How can a small protein grip a surface made largely of acidic side chains, small polar groups and exposed backbone? Water already solvates such groups well, so a binder has to replace the hydrogen bonds it displaces and make use of what little nonpolar surface there is. This was the problem posed by a site on the BclA C-terminal domain-containing protein from an unclassified Clostridium. All structures and binding changes described here were computed, and none was measured.

The target sequence, possibly one domain of the protein, was: MGPCTSNRPLAICTAPCNGGGNGGAGFTDYAYIYNLGEQEVEKGTDVKFSNNEILSGGITHTPGEEEIALAKAGVYYIEYYAYAQTPTQFGLYLDGNLISVSTVYSQGNSAAPIMGMAIVRIANPGDLTLRLIDTAGMSTTLMDDKPATSDIDSVTASIVIIRIAD

The starting design was a 77-residue minibinder: RKREEITYPANITEEQLEQLYKEAEKNGITGERITYEEFKALNDKYPYGFQQIIKNEKGEKAVLTYDAKKDTVSLRI

Backbone model:
Amino acid sequence: MGPCTSNRPLAICTAPCNGGGNGGAGFTDYAYIYNLGEQEVEKGTDVKFSNNEILSGGITHTPGEEEIALAKAGVYYIEYYAYAQTPTQFGLYLDGNLISVSTVYSQGNSAAPIMGMAIVRIANPGDLTLRLIDTAGMSTTLMDDKPATSDIDSVTASIVIIRIAD
Amino acid sequence: RKREEITYPANITEEQLEQLYKEAEKNGITGERITYEEFKALNDKYPYGFQQIIKNEKGEKAVLTYDAKKDTVSLRI
């Protein structure tokens, strides 16, 4: 009964080589994507992101576009930020459909930040967007409210995406 | 060639609002606009600020902004 020797097609799987694989020490699918500069966003449309800081695994994005492609189903941690001229309501959409009301956040002030965060199940691959669901009037402006003397531009919107589980 | 931003204190007059619309028109941006009465209604409805758009057929825009923190109304082309 030679269990695992492959030359007699039995393989003695005695290679207890602990973790012959990569110990799975971290996440493989993540992204940090942001916008620099002012951007007018009309009510009911999506935020464009000008830059990719980090893209890994099945998360991709083309600078200047709204869509962030998620190639894998799974459970995702997503955090977003915007600094906007008018009161705003944002939410996360997948292929044009609101993912969950739990991704919807509002703030009611002018020239102020808004943050949203959620852990969501994405059942099917698709394009993620950050949508301006509503605002006061017809649009808002994402803006850099840095001190007037600063030579360093500030992020006007950003999104962090981590696939934390299958 | 015109550009920039024309700004008034938020308690603009009807004449001042008309001046903002004329500036948009000078830059070829002639679209649907709100009356002075509608502007005041928006200002009352949205005390923390709002934006309206005037857009021509080419999609070029002028953006009218009430900024509640600065207490101003401005037009940006």
């Amino acid at each position: 009964m030679g269990p695992c020797t492959s030359n007699r097609p039995l393989a003695i799987c005695t290679a207890p080589c602990n973790g012959g694989g990569n110990g799975g020490a971290g996440f493989t699918d993540y992204a940090y994507i942001y916008n620099l500069g002012e951007q007018e966003v009309e009510k009911g449309t999506d935020v464009k992101f000008s830059n990719n800081e980090i893209l890994s695994g099945g998360i991709t994005h083309t600078p200047g576009e709204e869509e962030i492609a998620l190639a894998k189903a799974g459970v995702y941690y997503i955090e977003y930020y915007a600094y906007a001229q008018t009161p705003t309501q944002f939410g996360l959409y997948l292929d044009g459909n609101l993912i969950s009301v739990s991704t919807v956040y509002s703030q009611g002030n002018s020239a102020a930040p808004i943050m949203g965060m959620a852990i969501v199940r994405i059942a099917n691959p698709g394009d993620l967007t950050l949508r301006l669901i509503d605002t006061a009037g017809m649009s808002t402006t994402l803006m850099d409210d840095k001190p007037a003397t600063s030579d360093i531009d500030s992020v006007t919107a950003s999104i962090v995406i981590i696939r934390i589980a299958d | 060639r015109k550009r920039e931003e024309i700004t008034y204190p938020a308690n603009i007059t009807e004449e001042q609002l008309e001046q903002l619309y004329k500036e948009a028109e000078k830059n070829g941006i002639t679209g649907e606009r709100i009356t002075y009465e509608e502007f005041k209604a928006l200002n009352d409805k949205y005390p923390y600020g709002f934006q309206q758009i005037i857009k021509n057929e080419k999609g070029e825009k002028a953006v009218l902004t009430y900024d509640a923190k600065k207490d101003t109304v401005s037009l940006r082309i």

Each mutant was made from the working design, the best binder so far, and compared with it. Mutations always refer to the binder.

The first mutation, I53F, put an aromatic ring on the binder's second strand, where Ile53 lay against the target's Glu40, Glu42, Met138 and Ser139. It left the design a weaker binder in the prediction. No reliable pose emerged, so the ring's contacts were unknown; it may have been hard to accommodate among the neighboring side chains of this design.

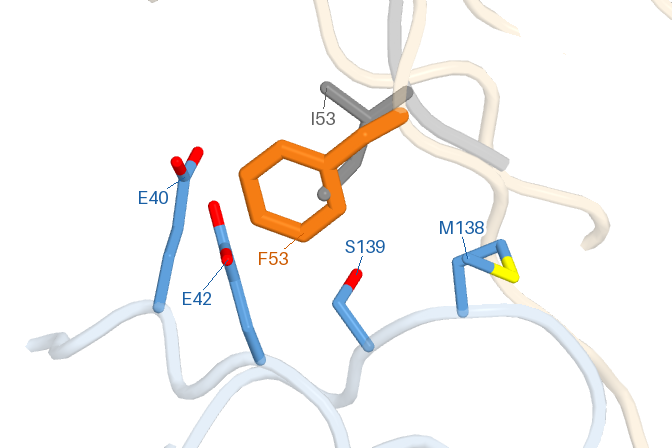
I53F beside target Glu40, Glu42, Met138 and Ser139, with the old side chain gray, the new one orange and target residues blue. Each close-up shows one of several predicted models, with close polar atoms joined by dashes; the text goes by what most predictions agree on, which may be fewer bonds.

R76E reversed the charge of Arg76, which reached from the binder's fourth strand to form a salt bridge with target Glu38. With R76E in place, predicted binding fell sharply. The mutant could not be placed with confidence, plausibly because an attractive pair had become a repulsive one.

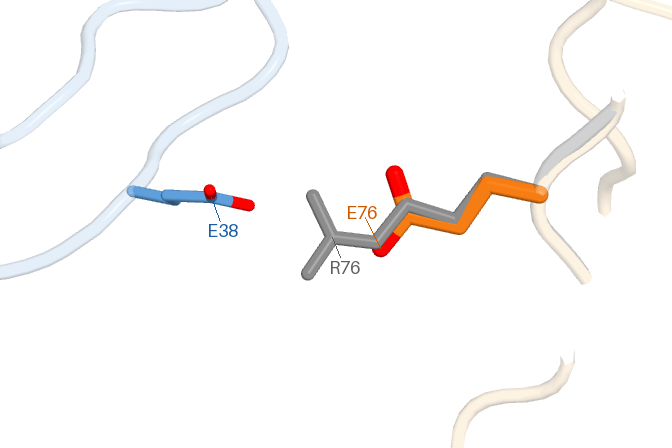
R76E laid onto the earlier design's pose, beside target Glu38.

Y48W enlarged the binder's loop residue Tyr48, which rested on target Gly108 and Asn109 and hydrogen-bonded through its backbone to target Ser110. Against the working design, the mutant lost on predicted affinity. Its position was uncertain, and the fused rings of tryptophan may have been too bulky beside this target loop.

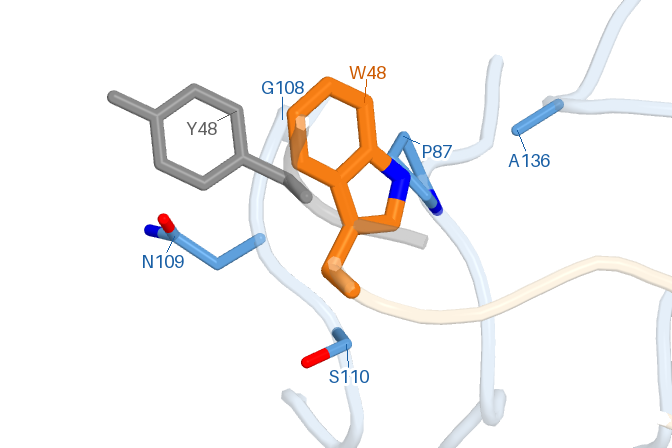
Y48W with target Pro87, Gly108, Asn109, Ser110 and Ala136.

In the same binder loop, Y46Q replaced a tyrosine that leaned on target Ala136. The calculation suggested that Y46Q left affinity lower, and it gave no dependable pose. A flexible, polar amide probably covered the alanine less well than a flat ring did.

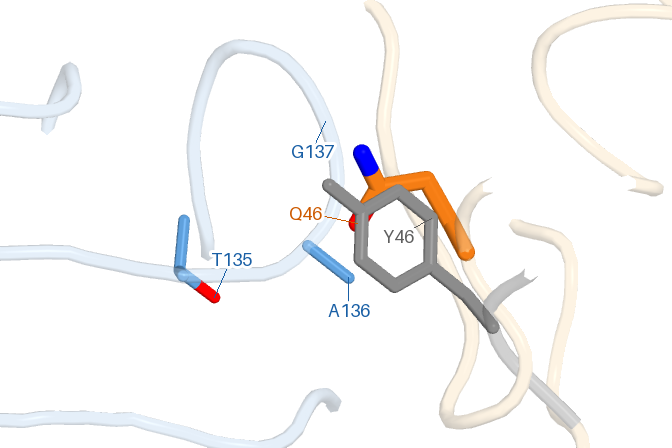
Y46Q near target Thr135, Ala136 and Gly137.

K61E placed an acid on the binder's third strand, where Lys61 formed salt bridges with target Glu40 and Glu42. The mutation made for a weaker predicted binder. No clear binding mode emerged, and repulsion between the new carboxylate and the target's glutamates was a likely cause.

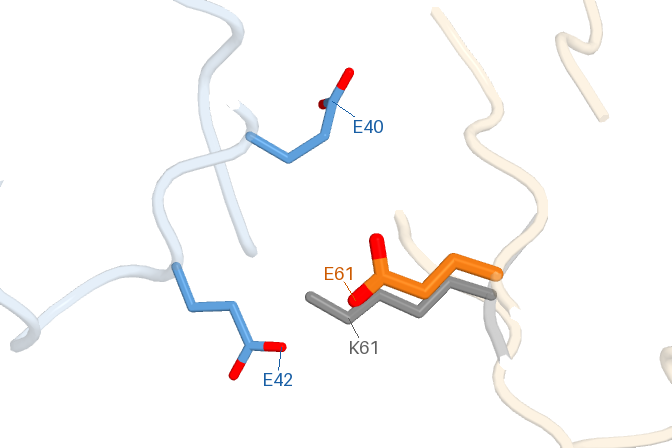
K61E with target Glu40 and Glu42.

Q51T shortened Gln51 on the binder's second strand. This glutamine contacted target Thr86, Ser139 and Thr140, paired its backbone with those of target Ala136 and Met138, and hydrogen-bonded through its side chain to target Thr140 and Thr141. With threonine there, computed binding dropped steeply, and no trustworthy pose remained. Threonine can form hydrogen bonds too, but it presumably could not reach the same partners.

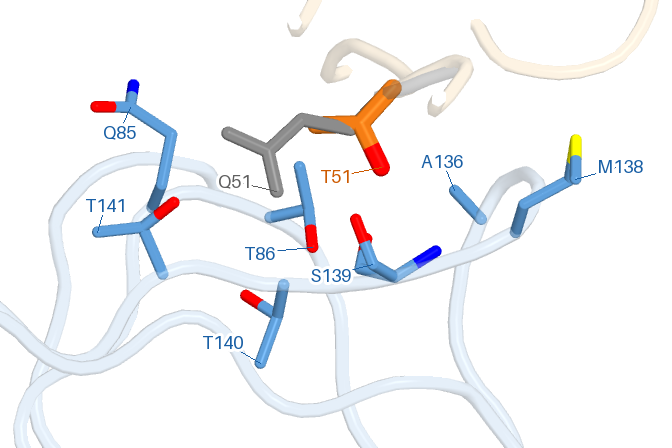
Q51T laid onto the earlier design's pose, among target Gln85, Thr86, Ala136, Met138, Ser139, Thr140 and Thr141.

G49F added a large side chain at the binder's loop residue Gly49, which only grazed target Thr86, Pro87 and Ala136. The mutant roughly tied with the working design on predicted affinity and was not kept. It adopted a different pose, with the new ring against target Gln39, Lys48, Ser50 and Gly64. The tie therefore gave no evidence that phenylalanine fitted the original site.

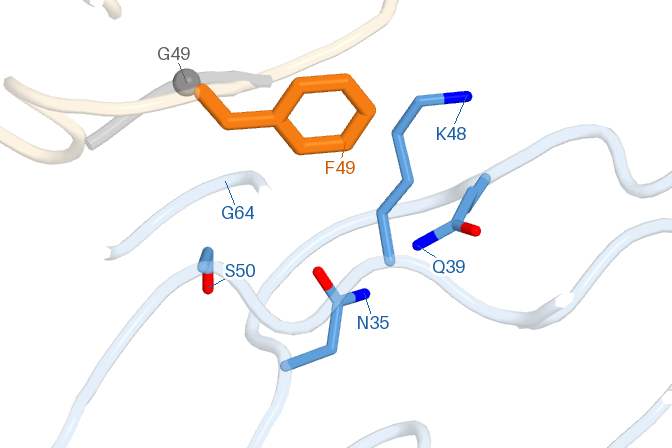
G49F with the old binder laid onto the new pose, near target Asn35, Gln39, Lys48, Ser50 and Gly64.

F50V trimmed the binder's Phe50, a second-strand residue that sat against target Ala136. It appeared to leave modelled affinity lower. The complex was poorly defined, perhaps because valine, though still hydrophobic, was too short to supply the ring's packing.

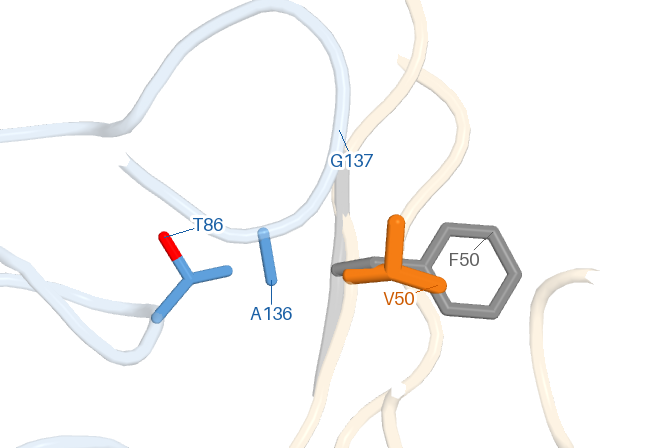
F50V with target Thr86, Ala136 and Gly137.

Y48S removed the binder ring that lay on target Gly108 and Asn109, at the position whose backbone bonded to target Ser110. It left an about equally good binder in the prediction, and tyrosine was retained. The serine kept the backbone pairing with Ser110, touched target Pro87 and hydrogen-bonded to the backbone of Gly108. These contacts may have offset the lost packing, so a ring seemed dispensable here.

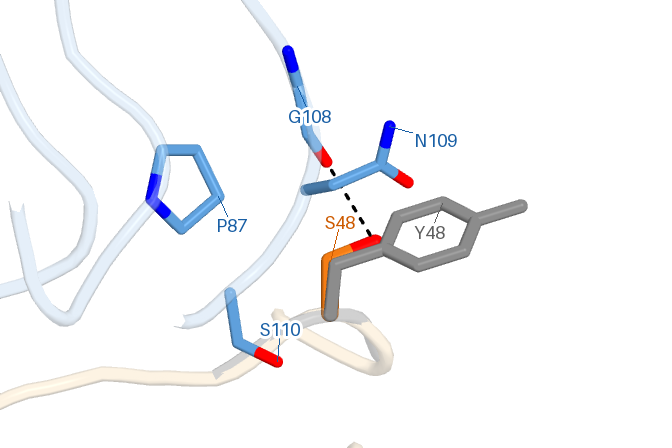
Y48S beside target Pro87, Gly108, Asn109 and Ser110.

K61R exchanged one positive side chain for another at the binder lysine that bridged to target Glu40 and Glu42. With arginine in place, predicted binding fell, and the pose was unresolved. Charge alone could not explain this. Lysine's compact ammonium group may have suited the glutamates' geometry better than the broad guanidinium of arginine.

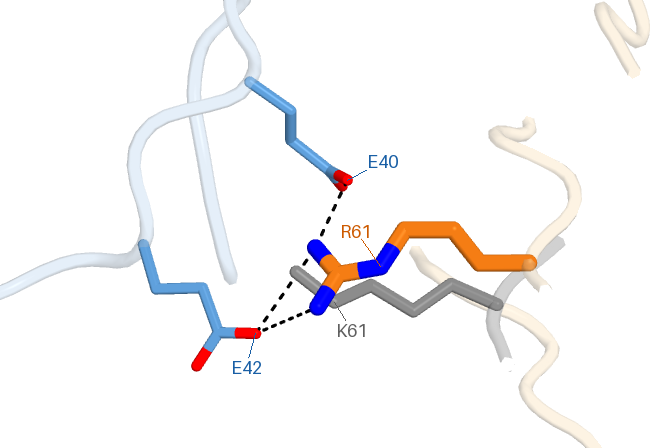
K61R with target Glu40 and Glu42.

Q51H put an imidazole in place of the binder amide that hydrogen-bonded to target Thr140 and Thr141. Against the working design, this mutant lost heavily on computed affinity. No convincing pose was found. Histidine offers both a donor and an acceptor, but its rigid ring probably could not present them where glutamine did.

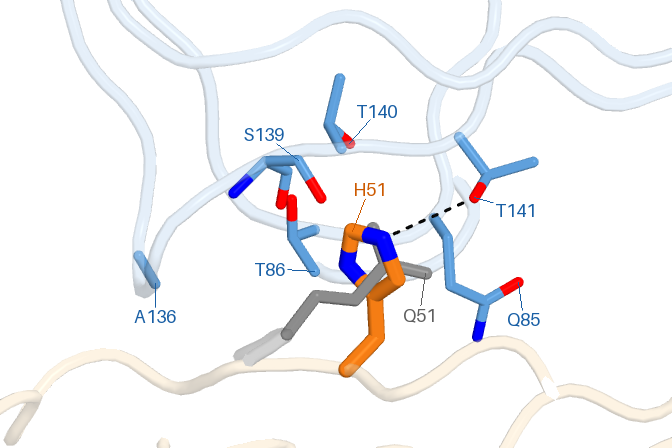
Q51H among target Gln85, Thr86, Ala136, Ser139, Thr140 and Thr141.

V63Q introduced a longer, polar side chain on the binder's third strand, where Val63 scarcely reached target Glu40. The prediction indicated that V63Q left affinity higher, and the mutant became the working design. The new glutamine packed against Glu40, and its reach and polarity probably suited that acidic neighbor.

Contacts also shifted elsewhere. Binder Gln51 gained a backbone pairing with target Ser139, while losing its contact with target Thr86 and its bond to the backbone of target Thr141. Binder Ile53 no longer touched Glu40.

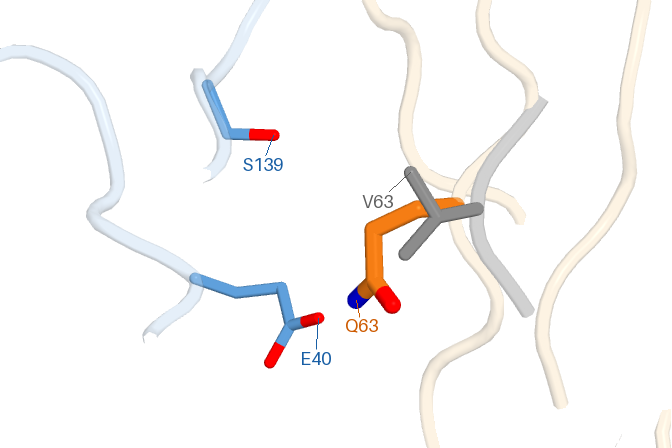
V63Q with target Glu40 and Ser139.

With V63Q carried forward, Q51E turned an amide into an acid. Binder Gln51 now paired with the backbone of target Ala136, Met138 and Ser139, hydrogen-bonded to target Ser139 and Thr141, and lay against Ser139 and neighboring Thr140. Q51E left a far weaker predicted binder, with no reliable pose. Glutamate has nearly the same shape, which pointed to the lost hydrogen-bond donor or to the cost of adding negative charge at an acidic site.

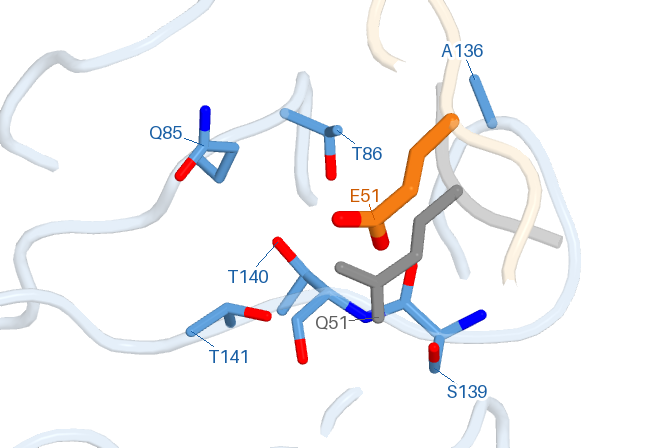
Q51E among target Gln85, Thr86, Ala136, Ser139, Thr140 and Thr141.

I53H placed a polar ring where the binder's Ile53 contacted target Glu42, Met138 and Ser139. With I53H in place, modelled binding fell a long way. The mutant's placement was uncertain, but histidine was plausibly a poor substitute for a hydrocarbon side chain next to the methionine.

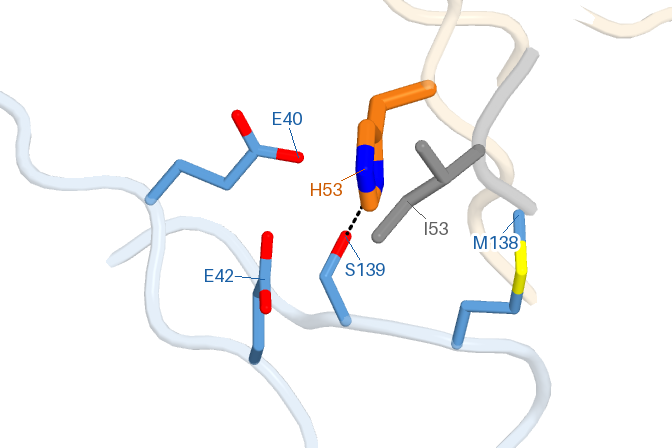
I53H with target Glu40, Glu42, Met138 and Ser139.

Q51W brought the largest side chain to the binder position where glutamine nestled against target Ser139 and Thr140 and bonded to target Thr141. The mutant lost to the working design by a wide margin in predicted affinity. It had no well-defined pose. The indole probably could not reproduce the amide's bonds and may also have crowded the paired backbones.

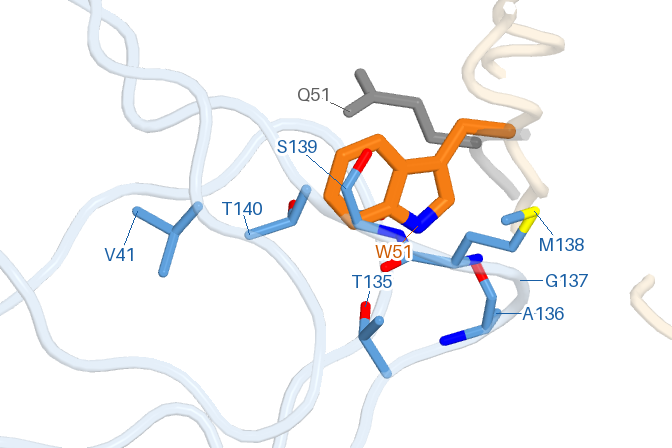
Q51W laid onto the earlier design's pose, near target Val41 and Thr135 through Thr140.

Q51H was then made in the V63Q background, where the binder's Gln51 side chain bonded to target Ser139 and Thr141. It appeared to leave computed affinity far lower, again without a dependable pose. The change at binder position 63 had apparently done nothing to make histidine an adequate replacement.

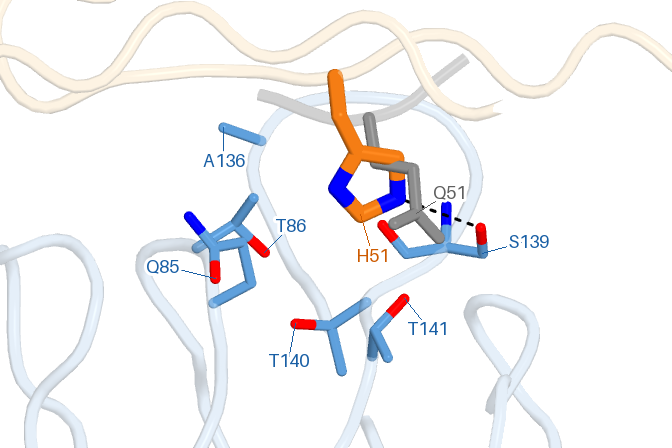
Q51H with target Gln85, Thr86, Ala136, Ser139, Thr140 and Thr141.

D67E lengthened the binder's Asp67, a third-strand residue hydrogen-bonded to target Gln85. It left the design a much weaker binder in the prediction, and the complex could not be modelled with confidence. Since the charge was unchanged, the extra methylene may have carried the carboxylate past its partner.

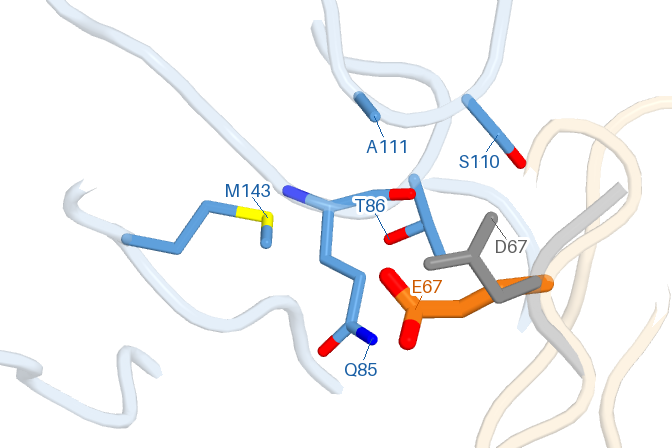
D67E laid onto the earlier design's pose, near target Gln85, Thr86, Ser110, Ala111 and Met143.

I53F was also made in the V63Q background, replacing the isoleucine that touched target Glu42, Met138 and Ser139. With I53F in place, predicted binding rose, and the mutant became the working design. The ring packed against the same target residues. Binder Lys61 gained packing and a salt bridge with target Glu40, a charge pairing also seen in the starting design.

The same mutation had lowered predicted affinity when binder position 63 was valine. Glutamine there may have shifted the interface enough to accommodate a broader hydrophobic side chain, although the contacts did not establish how. A mutation rejected in one background can thus merit another test after a nearby change.

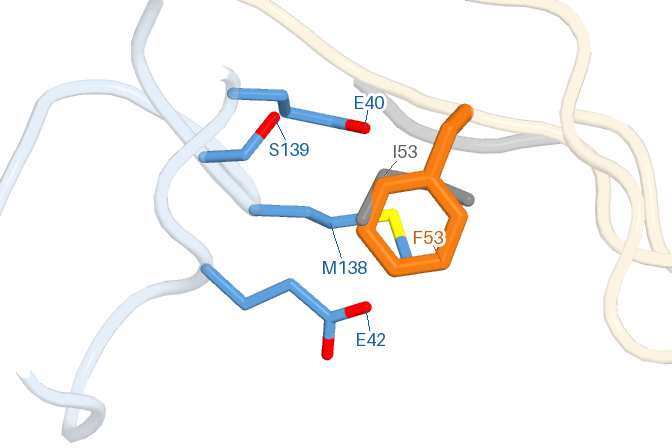
I53F with target Glu40, Glu42, Met138 and Ser139.

The best design overall was V63Q+I53F. It was predicted to bind far better than the starting design, with moderate confidence in the modelled interface.

Its sequence was: RKREEITYPANITEEQLEQLYKEAEKNGITGERITYEEFKALNDKYPYGFQQFIKNEKGEKAQLTYDAKKDTVSLRI

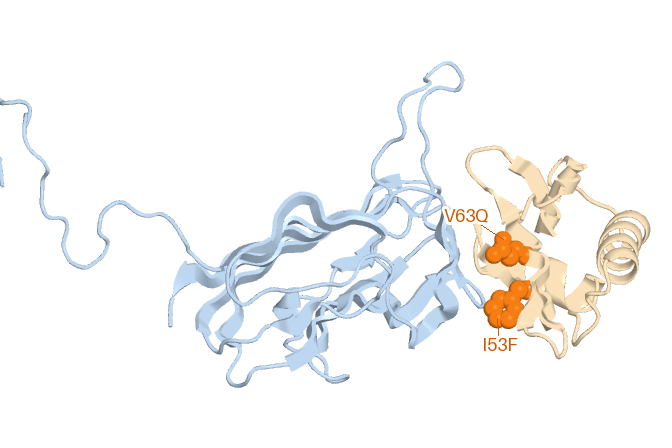
The whole final complex, with the target pale blue, the binder pale orange and the side chains changed by V63Q+I53F as orange spheres.

Taken together, the predictions favored a binder whose second strand paired with the target backbone at Ala136, Met138 and Ser139. Binder Gln51 was central to this arrangement, with an amide that reached target Ser139 and Thr141. Around it, binder Tyr46 and Phe50 covered target Ala136, and binder Gln52 contacted Met138. Binder position 53 did best with a hydrophobic side chain, and phenylalanine was preferred only with glutamine at position 63.

Toward the target's acidic patch, the predictions favored binder Arg76 opposite Glu38, binder Lys61 opposite Glu40 and Glu42, and binder Gln63, which both touched and hydrogen-bonded to Glu40 in the final model. They also favored the short Asp67 of the binder opposite target Gln85. Binder Thr65 touched that same glutamine, and binder Lys69 engaged target Tyr83, Ala111 and Asp145, but these residues, like Gln52, were never varied. Binder position 48 accepted either tyrosine or serine.

The changes to avoid in the binder, according to the predictions, were acids at positions 51, 61 and 76, loss of the rings at 46 and 50, tryptophan at 48, histidine at 53, and threonine, histidine or tryptophan at 51. Even K61R and D67E were disfavored, suggesting that this polar site required the right length and shape of side chain as well as the right charge.